The starting design is a nanobody that sits across a loop and the neighbouring helices of a DUF3775 domain-containing protein from Pseudomonas.

Target: MTYVLKQLSAAEIRRIGDLSRAMIEDGPSVVRIGELDLDRVFNRTPEEAALADGISALSREKKLELIALTYFGRGDASDEEPEAGIARLRRIFERDSDEEIADKIVGKSPALASYLDNALAKIEA

Starting design: QVQLVESGGGLVQAGGSLRLSCAASGSISNFRVAGWYRQAPGKQRELVAAILRSGETLYADSVKGRFTLSRDNAKNTVYLQMNSLKPEDTAVYYCNVLGVKRYWGQGTQVTVSS

Backbone model:
Amino acid sequence: MTYVLKQLSAAEIRRIGDLSRAMIEDGPSVVRIGELDLDRVFNRTPEEAALADGISALSREKKLELIALTYFGRGDASDEEPEAGIARLRRIFERDSDEEIADKIVGKSPALASYLDNALAKIEA
Amino acid sequence: QVQLVESGGGLVQAGGSLRLSCAASGSISNFRVAGWYRQAPGKQRELVAAILRSGETLYADSVKGRFTLSRDNAKNTVYLQMNSLKPEDTAVYYCNVLGVKRYWGQGTQVTVSS
């Protein structure tokens, strides 16, 4: 049994994946010995800002579906029917605040794109 | 909201040690960078130490060799071990993390007396 998207469109999910792919896996280059502007490590890159702002702007229901699909695409429901697995994964995060959910999704970068691709492939099959 | 709870500040004699803790309400592995800032009266806030998701640590020149930043992902806590404290280290110390935005703790006072 497949899963039918309830809040997000496939296009919205693909856009988030594209934003995640644009991020550099290693992040900003670590300040080398002798370089003095350590404070810059706390500046978001434009790519980080685009991803974080894009996820933060989603409604709570869209955030909950997105995080469930992220973990589903990671494989956390591999032996469950998609509908049941995604519903269970969503319930795990229903006590989290909007910001906590957003931080958890962003925190899966750079793998977030591959997790979302996997999720879409599974639910479209 | 993401919340940061700081502890471990206080009054200590010069040459002494303190260990600051910052416990996060979410997983600290979600944050690309975490660290400590400090602000002394009449001065601008300055970065003291930072730890990256990779585990790499960075220090201000004024604290290198005396302060050690570490992270315990299982406890969602970042630690600042402060040794060989000097009166110049007197400040409010703020935990700071970068997630979807910058999150700040409320600060903990460190006072080093001679």
């Amino acid at each position: 049994m497949t899963y039918v998207l309830k809040q997000l469109s496939a296009a919205e999910i693909r856009r988030i994946g594209d934003l995640s792919r644009a991020m550099i896996e290693d992040g900003p280059s670590v300040v080398r010995i002798g370089e003095l502007d350590l404070d810059r490590v706390f500046n978001r890159t434009p790519e980080e800002a685009a991803l974080a702002d894009g996820i933060s702007a989603l409604s709570r229901e869209k955030k909950l579906e997105l995080i469930a699909l992220t973990y589903f695409g990671r494989g956390d429901a591999s032996d469950e029917e998609p509908e049941a697995g995604i519903a269970r994964l969503r319930r795990i995060f229903e006590r989290d605040s909007d910001e906590e959910i957003a931080d958890k999704i962003v925190g899966k970068s750079p793998a977030l794109a591959s997790y979302l691709d996997n999720a879409l492939a599974k639910i479209e099959a | 909201q993401v919340q940061l709870v700081e502890s471990g500040g206080g009054l200590v004699q010069a040459g002494g040690s303190l260990r600051l803790s910052c416990a996060a309400s979410g997983s600290i592995s979600n944050f690309r960078v975490a660290g400590w800032y400090r602000q002394a009266p009449g001065k601008q806030r300055e970065l003291v130490a930072a730890i990256l998701r990779s585990g790499e640590t960075l220090y201000a020149d004024s604290v290198k060799g005396r302060f050690t930043l570490s992270r315990d992902n299982a406890k969602n806590t970042v630690y600042l071990q402060m040794n060989s404290l000097k009166p110049e280290d007197t400040a409010v110390y703020y935990c700071n993390v970068l997630g979807v935005k910058r999150y700040w703790g409320q600060g903990t006072q460190v006072t080093v007396s001679s």

Residues are numbered sequentially along each chain, not by an antibody scheme. The binder's V33, Y37, L47, N96, L98 and R102 gather around target F42, while its V100 rests against target A52, A102, D103 and V106. Binder N30, F31 and Y103 also meet target D103, and binder R32 and K101 form salt bridges with target E48 and E99, respectively. All structures and outcomes here are computed predictions, plausible but untested by experiment.

## Variant 1: N96S

N96S, in CDR3, raises the predicted affinity and enters the working design. Both asparagine and serine pack against target F42, so the contacts alone do not explain the gain. The smaller side chain may fit more easily beside the aromatic ring.

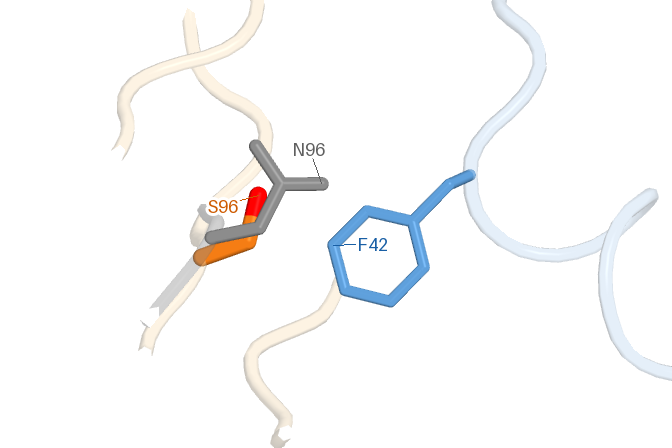
N96S beside target F42, with the old side chain gray, the new one orange and target residues blue. Dashes in these pictures mark polar contacts in a single prediction; the text counts only contacts that most of the models share.

## Variant 2: F31I and R102K

The binder with F31I and R102K is expected to bind far less avidly than the working design. Previously, F31 in CDR1 lay against target D103 and R102 in CDR3 against target F42. The variant has no reliable modelled pose, so neither the new contacts nor the responsible substitution can be identified.

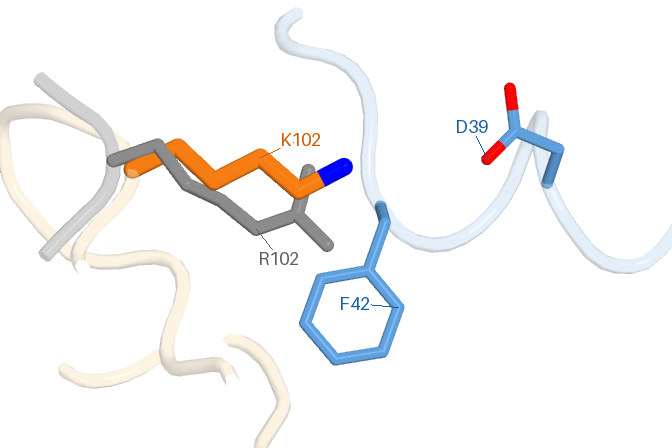
R102K with target D39 and F42.

## Variant 3: F31P and L98Y

F31P with L98Y gives a much weaker predicted binder. Tyrosine keeps the leucine's contacts with target F42 and R44, but proline loses the contact with target D103. Binder N30 also leaves target D103 and K104, while binder S27 meets target E100 and K104. Proline's constrained backbone may rearrange CDR1, although tyrosine's bulk could also contribute.

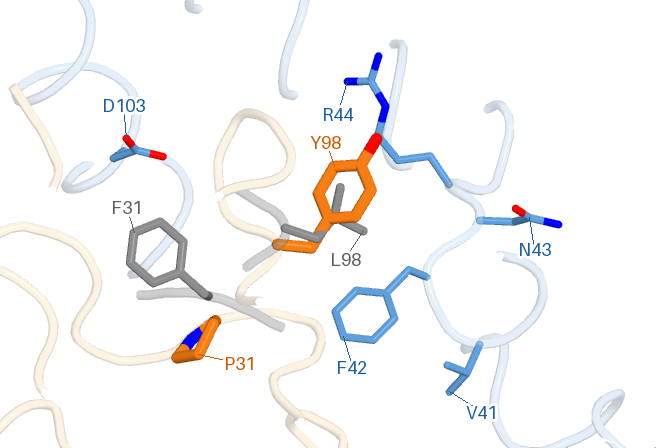
L98Y and F31P with target F42, R44 and D103.

## Variant 4: G26Y and Y103N

Modelling places G26Y with Y103N above the working design, and both are carried forward. In CDR1, where glycine made no lasting contact, tyrosine packs against target E100 and D103 and hydrogen-bonds to D103. In CDR3, binder Y103 gives up its own packing and hydrogen bond to D103, and the asparagine only grazes target E99. The aspartate thus exchanges one tyrosine partner for another, perhaps better placed, though the two effects cannot be separated.

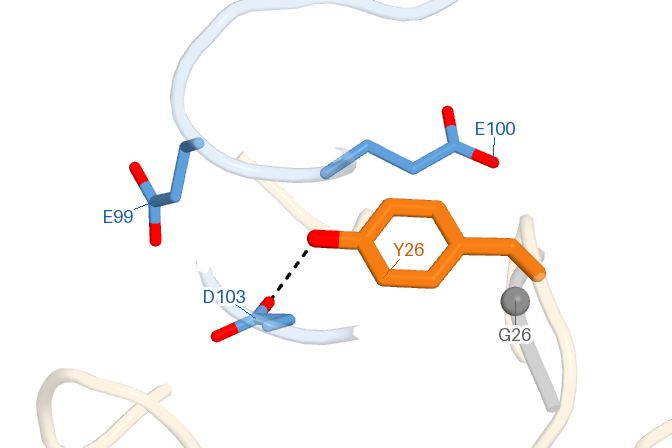
G26Y with target E99, E100 and D103.

## Variant 5: S96D and V100I

In the model, S96D with V100I appears to compromise binding. Isoleucine retains the valine's contacts and adds target I55, aspartate still meets target F42, and binder F31 loses target D103. A negative charge beside an aromatic ring may be costly, or the larger isoleucine may crowd its site.

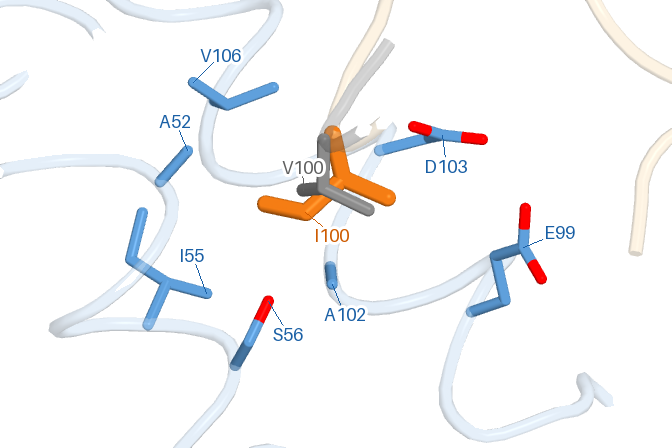
V100I among target A52, I55, E99, A102, D103 and V106.

## Variant 6: N30Y

N30Y leaves the predicted affinity essentially unchanged. Tyrosine keeps the asparagine's contact with target K104 and also reaches target G107. The added contact brings no evident benefit, and the working design retains N30.

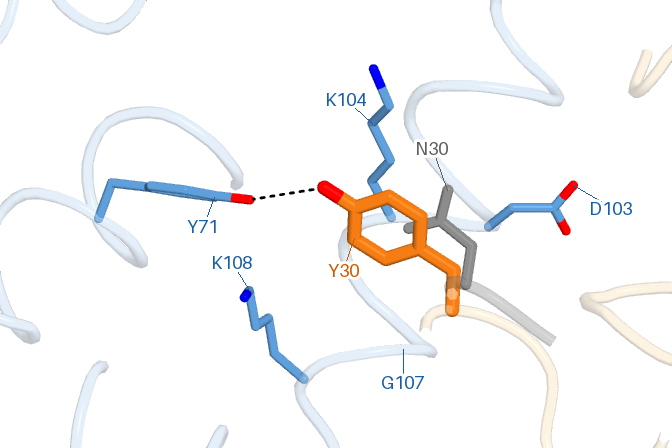
N30Y near target D103, K104, G107 and K108.

## Variant 7: L98M

With L98M, the binder is expected to bind about as avidly as the working design. Methionine packs against target F42 and R44 just as leucine does, suggesting that either medium-sized hydrophobic side chain serves here. Leucine is retained.

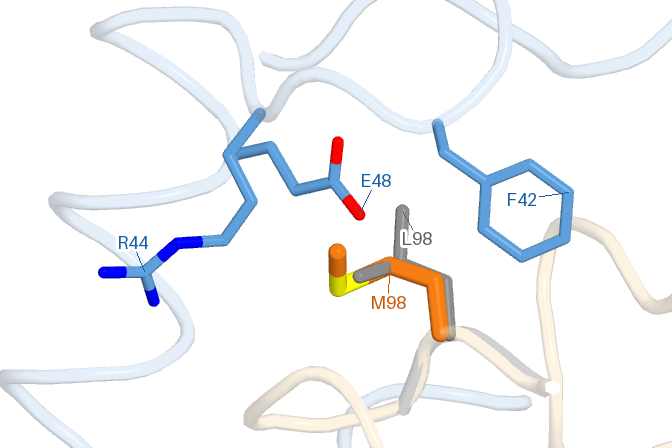
L98M with target F42, R44 and E48.

## Variant 8: R32S and R102Q

R32S with R102Q yields a stronger predicted binder, which becomes the working design. Serine, in CDR1, abandons the arginine's salt bridge to target E48 and its hydrogen bonds to the backbone of target V41 and N43. Glutamine stays against target F42. Elsewhere, binder L52 replaces L58 against target V41, and binder Y37 loses target D39.

These contacts do not readily explain the gain, and neither substitution can be credited alone. One possibility is that the arginines' interactions did not repay the cost of ordering and desolvating such long, charged side chains.

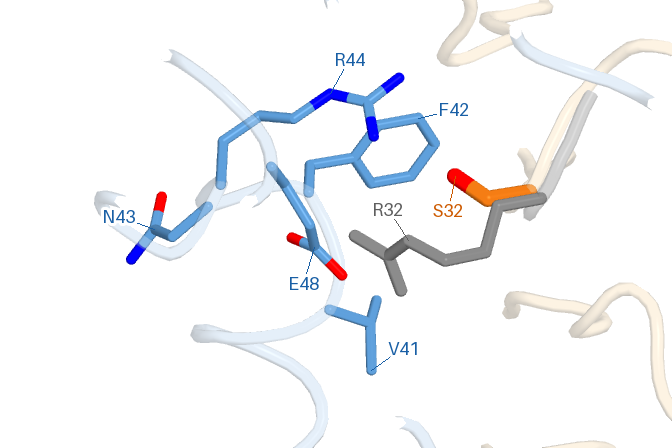
R32S with target V41, N43 and E48.

## Variant 9: R53N and L98S

The prediction for R53N with L98S falls below that for the working design. In CDR2, R53 only brushed target G107 and S109, and asparagine makes no stable contact. Serine keeps target F42 but no longer reaches target R44. Reduced hydrophobic packing at position 98 is a plausible cause, though it is not isolated.

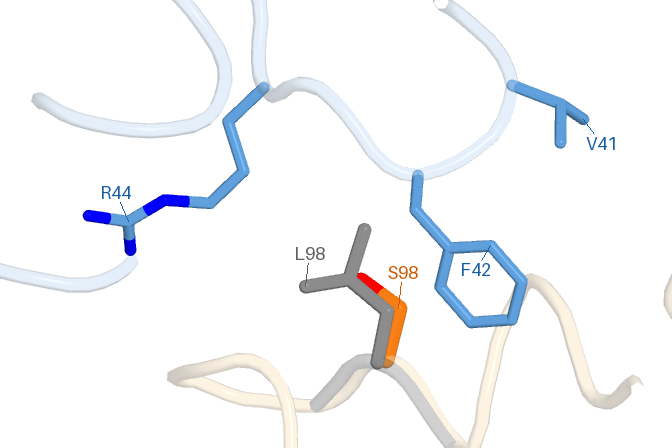
L98S with target V41, F42 and R44.

## Variant 10: L52I and S96N

L52I with S96N appears, in the model, to weaken binding. Isoleucine, which branches closer to the backbone, makes only marginal contact with target V41 where leucine packed against it, and binder L58 picks up that contact. Asparagine still meets target F42, but restoring it reverses the favorable substitution of variant 1 and probably contributes to the loss.

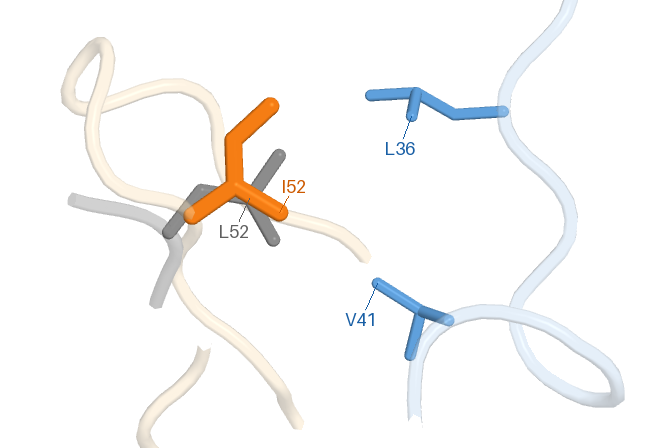
L52I with target L36 and V41.

## Variant 11: Y26L and G99L

Together, Y26L and G99L sharply lower the predicted affinity. Leucine at position 26 cannot supply tyrosine's hydrogen bond, loses target E100 and hardly reaches target D103. In CDR3, G99 just grazed D103, whereas its replacement packs against target V106 and G107. The pose shifts, and binder N30 and F31 lose their contacts. The missing tyrosine, the added bulk or both may unseat CDR1.

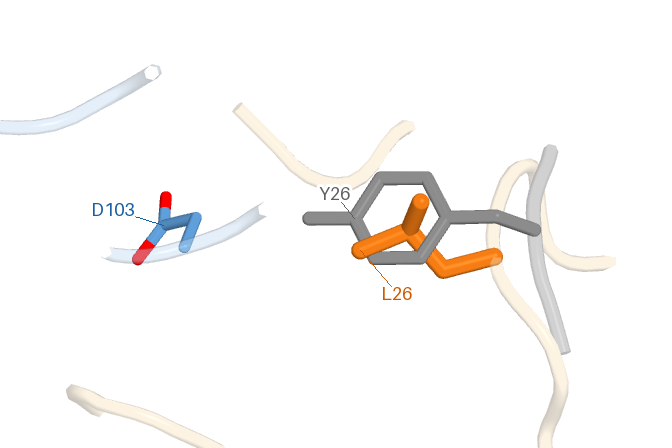
Y26L near target D103, with the old binder superimposed on the new pose.

## Variant 12: N30W and V33F

The binder carrying N30W and V33F is expected to bind much less avidly. N30 contacts target D103 and K104 in the current working design, but tryptophan keeps only K104. Phenylalanine keeps target V41 while losing F42. The binder moves, and its L52 leaves target V41, suggesting that the interface cannot accommodate both large rings in CDR1.

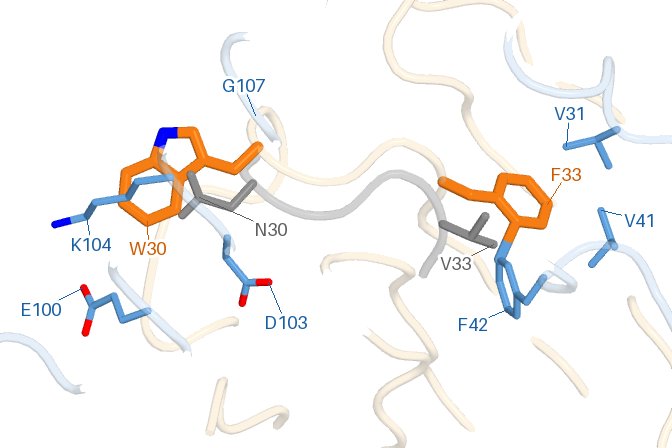
N30W and V33F with target V41, F42, D103 and K104.

## Variant 13: N30R

N30R produces a weaker predicted binder. Arginine packs against target G107 and hydrogen-bonds to its backbone, but gives up target D103 and K104. Since tyrosine was tolerated here in an earlier design, size alone is an unlikely cause. Losing K104, or placing a positive charge near it, may matter more.

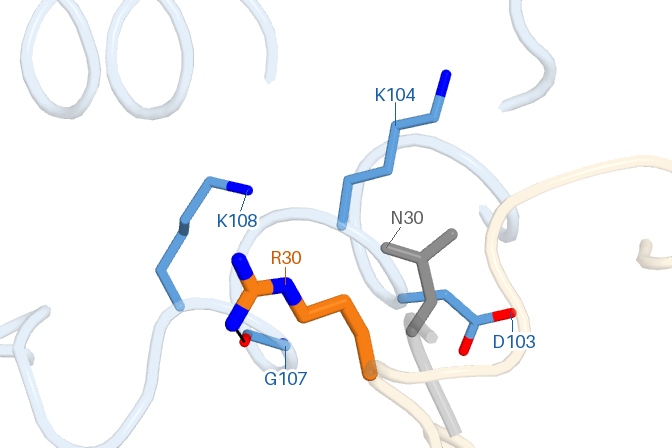
N30R with target D103, K104, G107 and K108.

## Variant 14: A34Q

Modelling puts A34Q roughly level with the working design. Both side chains at this CDR1 position lie at the margin of target F42, so the longer glutamine adds no substantial contact. Alanine stays.

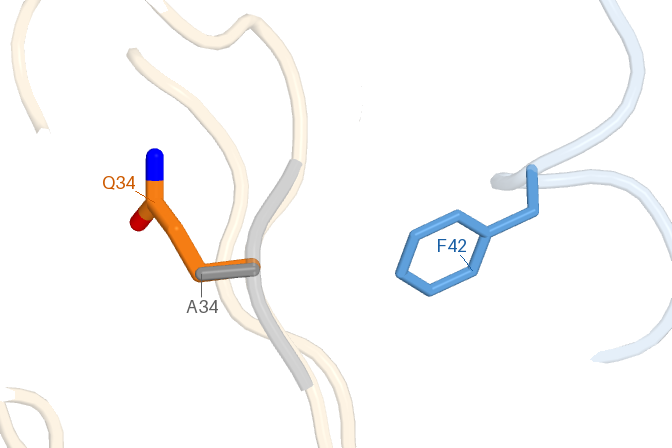
A34Q near target F42.

## Variant 15: Y26G and N30S

Y26G with N30S is predicted to impair binding. Glycine removes the tyrosine's packing on target E100 and D103 along with its hydrogen bond, and serine keeps D103 but loses target K104. Binder Q1 regains a backbone hydrogen bond to target S97 and binder L58 meets target I33, but these apparently do not make up for the thinner coverage of the helix.

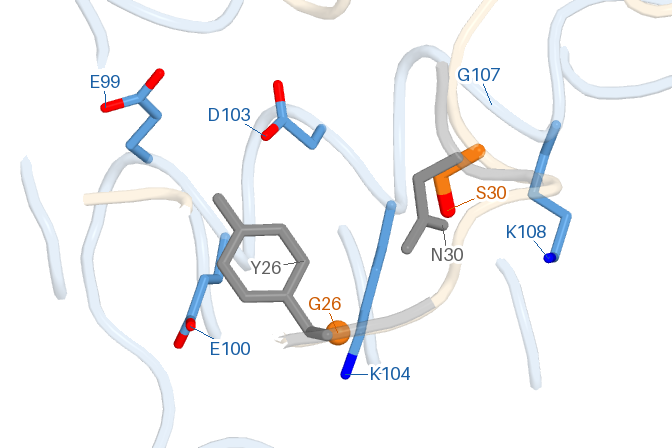
N30S and Y26G with target E100, D103 and K104.

## Variant 16: Y26G and L58E

Combining Y26G with L58E greatly reduces the predicted affinity. The tyrosine's contacts disappear again, and binder L52 loses target V41. In CDR2, glutamate lies against target L36 and L38, as leucine did. The drop is larger than in variant 15, which suggests an additional cost for placing a charge against these hydrophobic residues, although L58E is not tested alone.

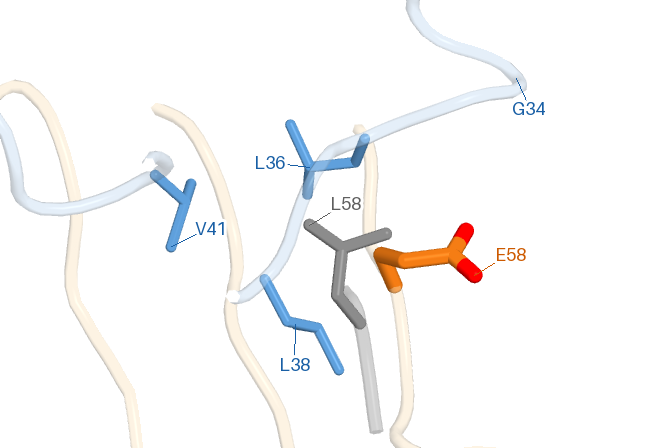
L58E with target L36, L38 and V41.

## Variant 17: Y59L

With Y59L, the binder is expected to bind about as avidly as the working design. Tyrosine and leucine at this CDR2 position both only skim target L38, consistent with a peripheral role. The substitution is not adopted.

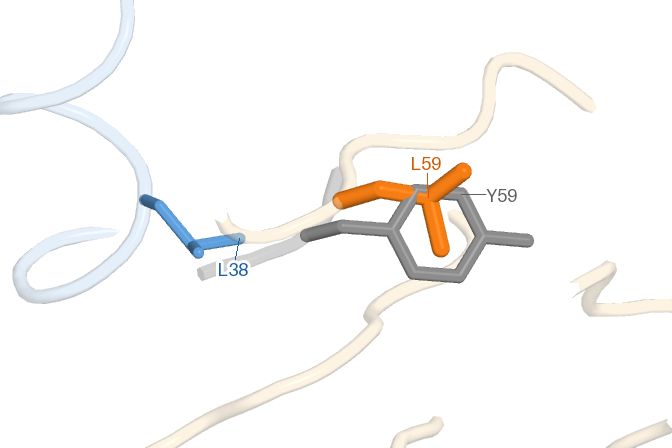
Y59L near target L38.

## The resulting design and the target's preferences

The best design overall is variant 8, which carries G26Y, R32S, N96S, R102Q and Y103N. It is predicted to bind far better than the starting design, with a confidently modelled interface.

Final design: QVQLVESGGGLVQAGGSLRLSCAASYSISNFSVAGWYRQAPGKQRELVAAILRSGETLYADSVKGRFTLSRDNAKNTVYLQMNSLKPEDTAVYYCSVLGVKQNWGQGTQVTVSS

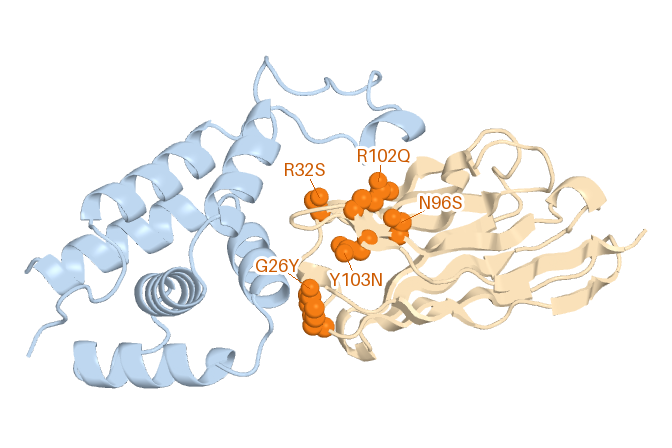
The final complex, with the target pale blue, the binder pale orange and side chains that differ from the start as orange spheres.

The predictions favor a binder that covers two regions. The first is the hydrophobic patch of target L36, L38, V41 and F42, met by binder V33, Y37, L47, L52, S96, L98, Q102 and L58. Here they favor a small serine at position 96, leucine or methionine at 98 and, less certainly, leucines at 52 and 58. The starting salt bridge to target E48 appears dispensable.

The second is the helix around target D103. Binder Y26 offers it a ring and a hydrogen bond, F31 packs against it, and position 30 suits asparagine or tyrosine, both of which reach target K104. Binder V100 adds hydrophobic packing and a backbone hydrogen bond, while K101 pairs with target E99.

The predictions argue against arginine at binder position 30. From paired substitutions, they also caution against replacing Y26 or F31, adding bulk at 33 or 99, and placing acidic side chains at 58 or 96.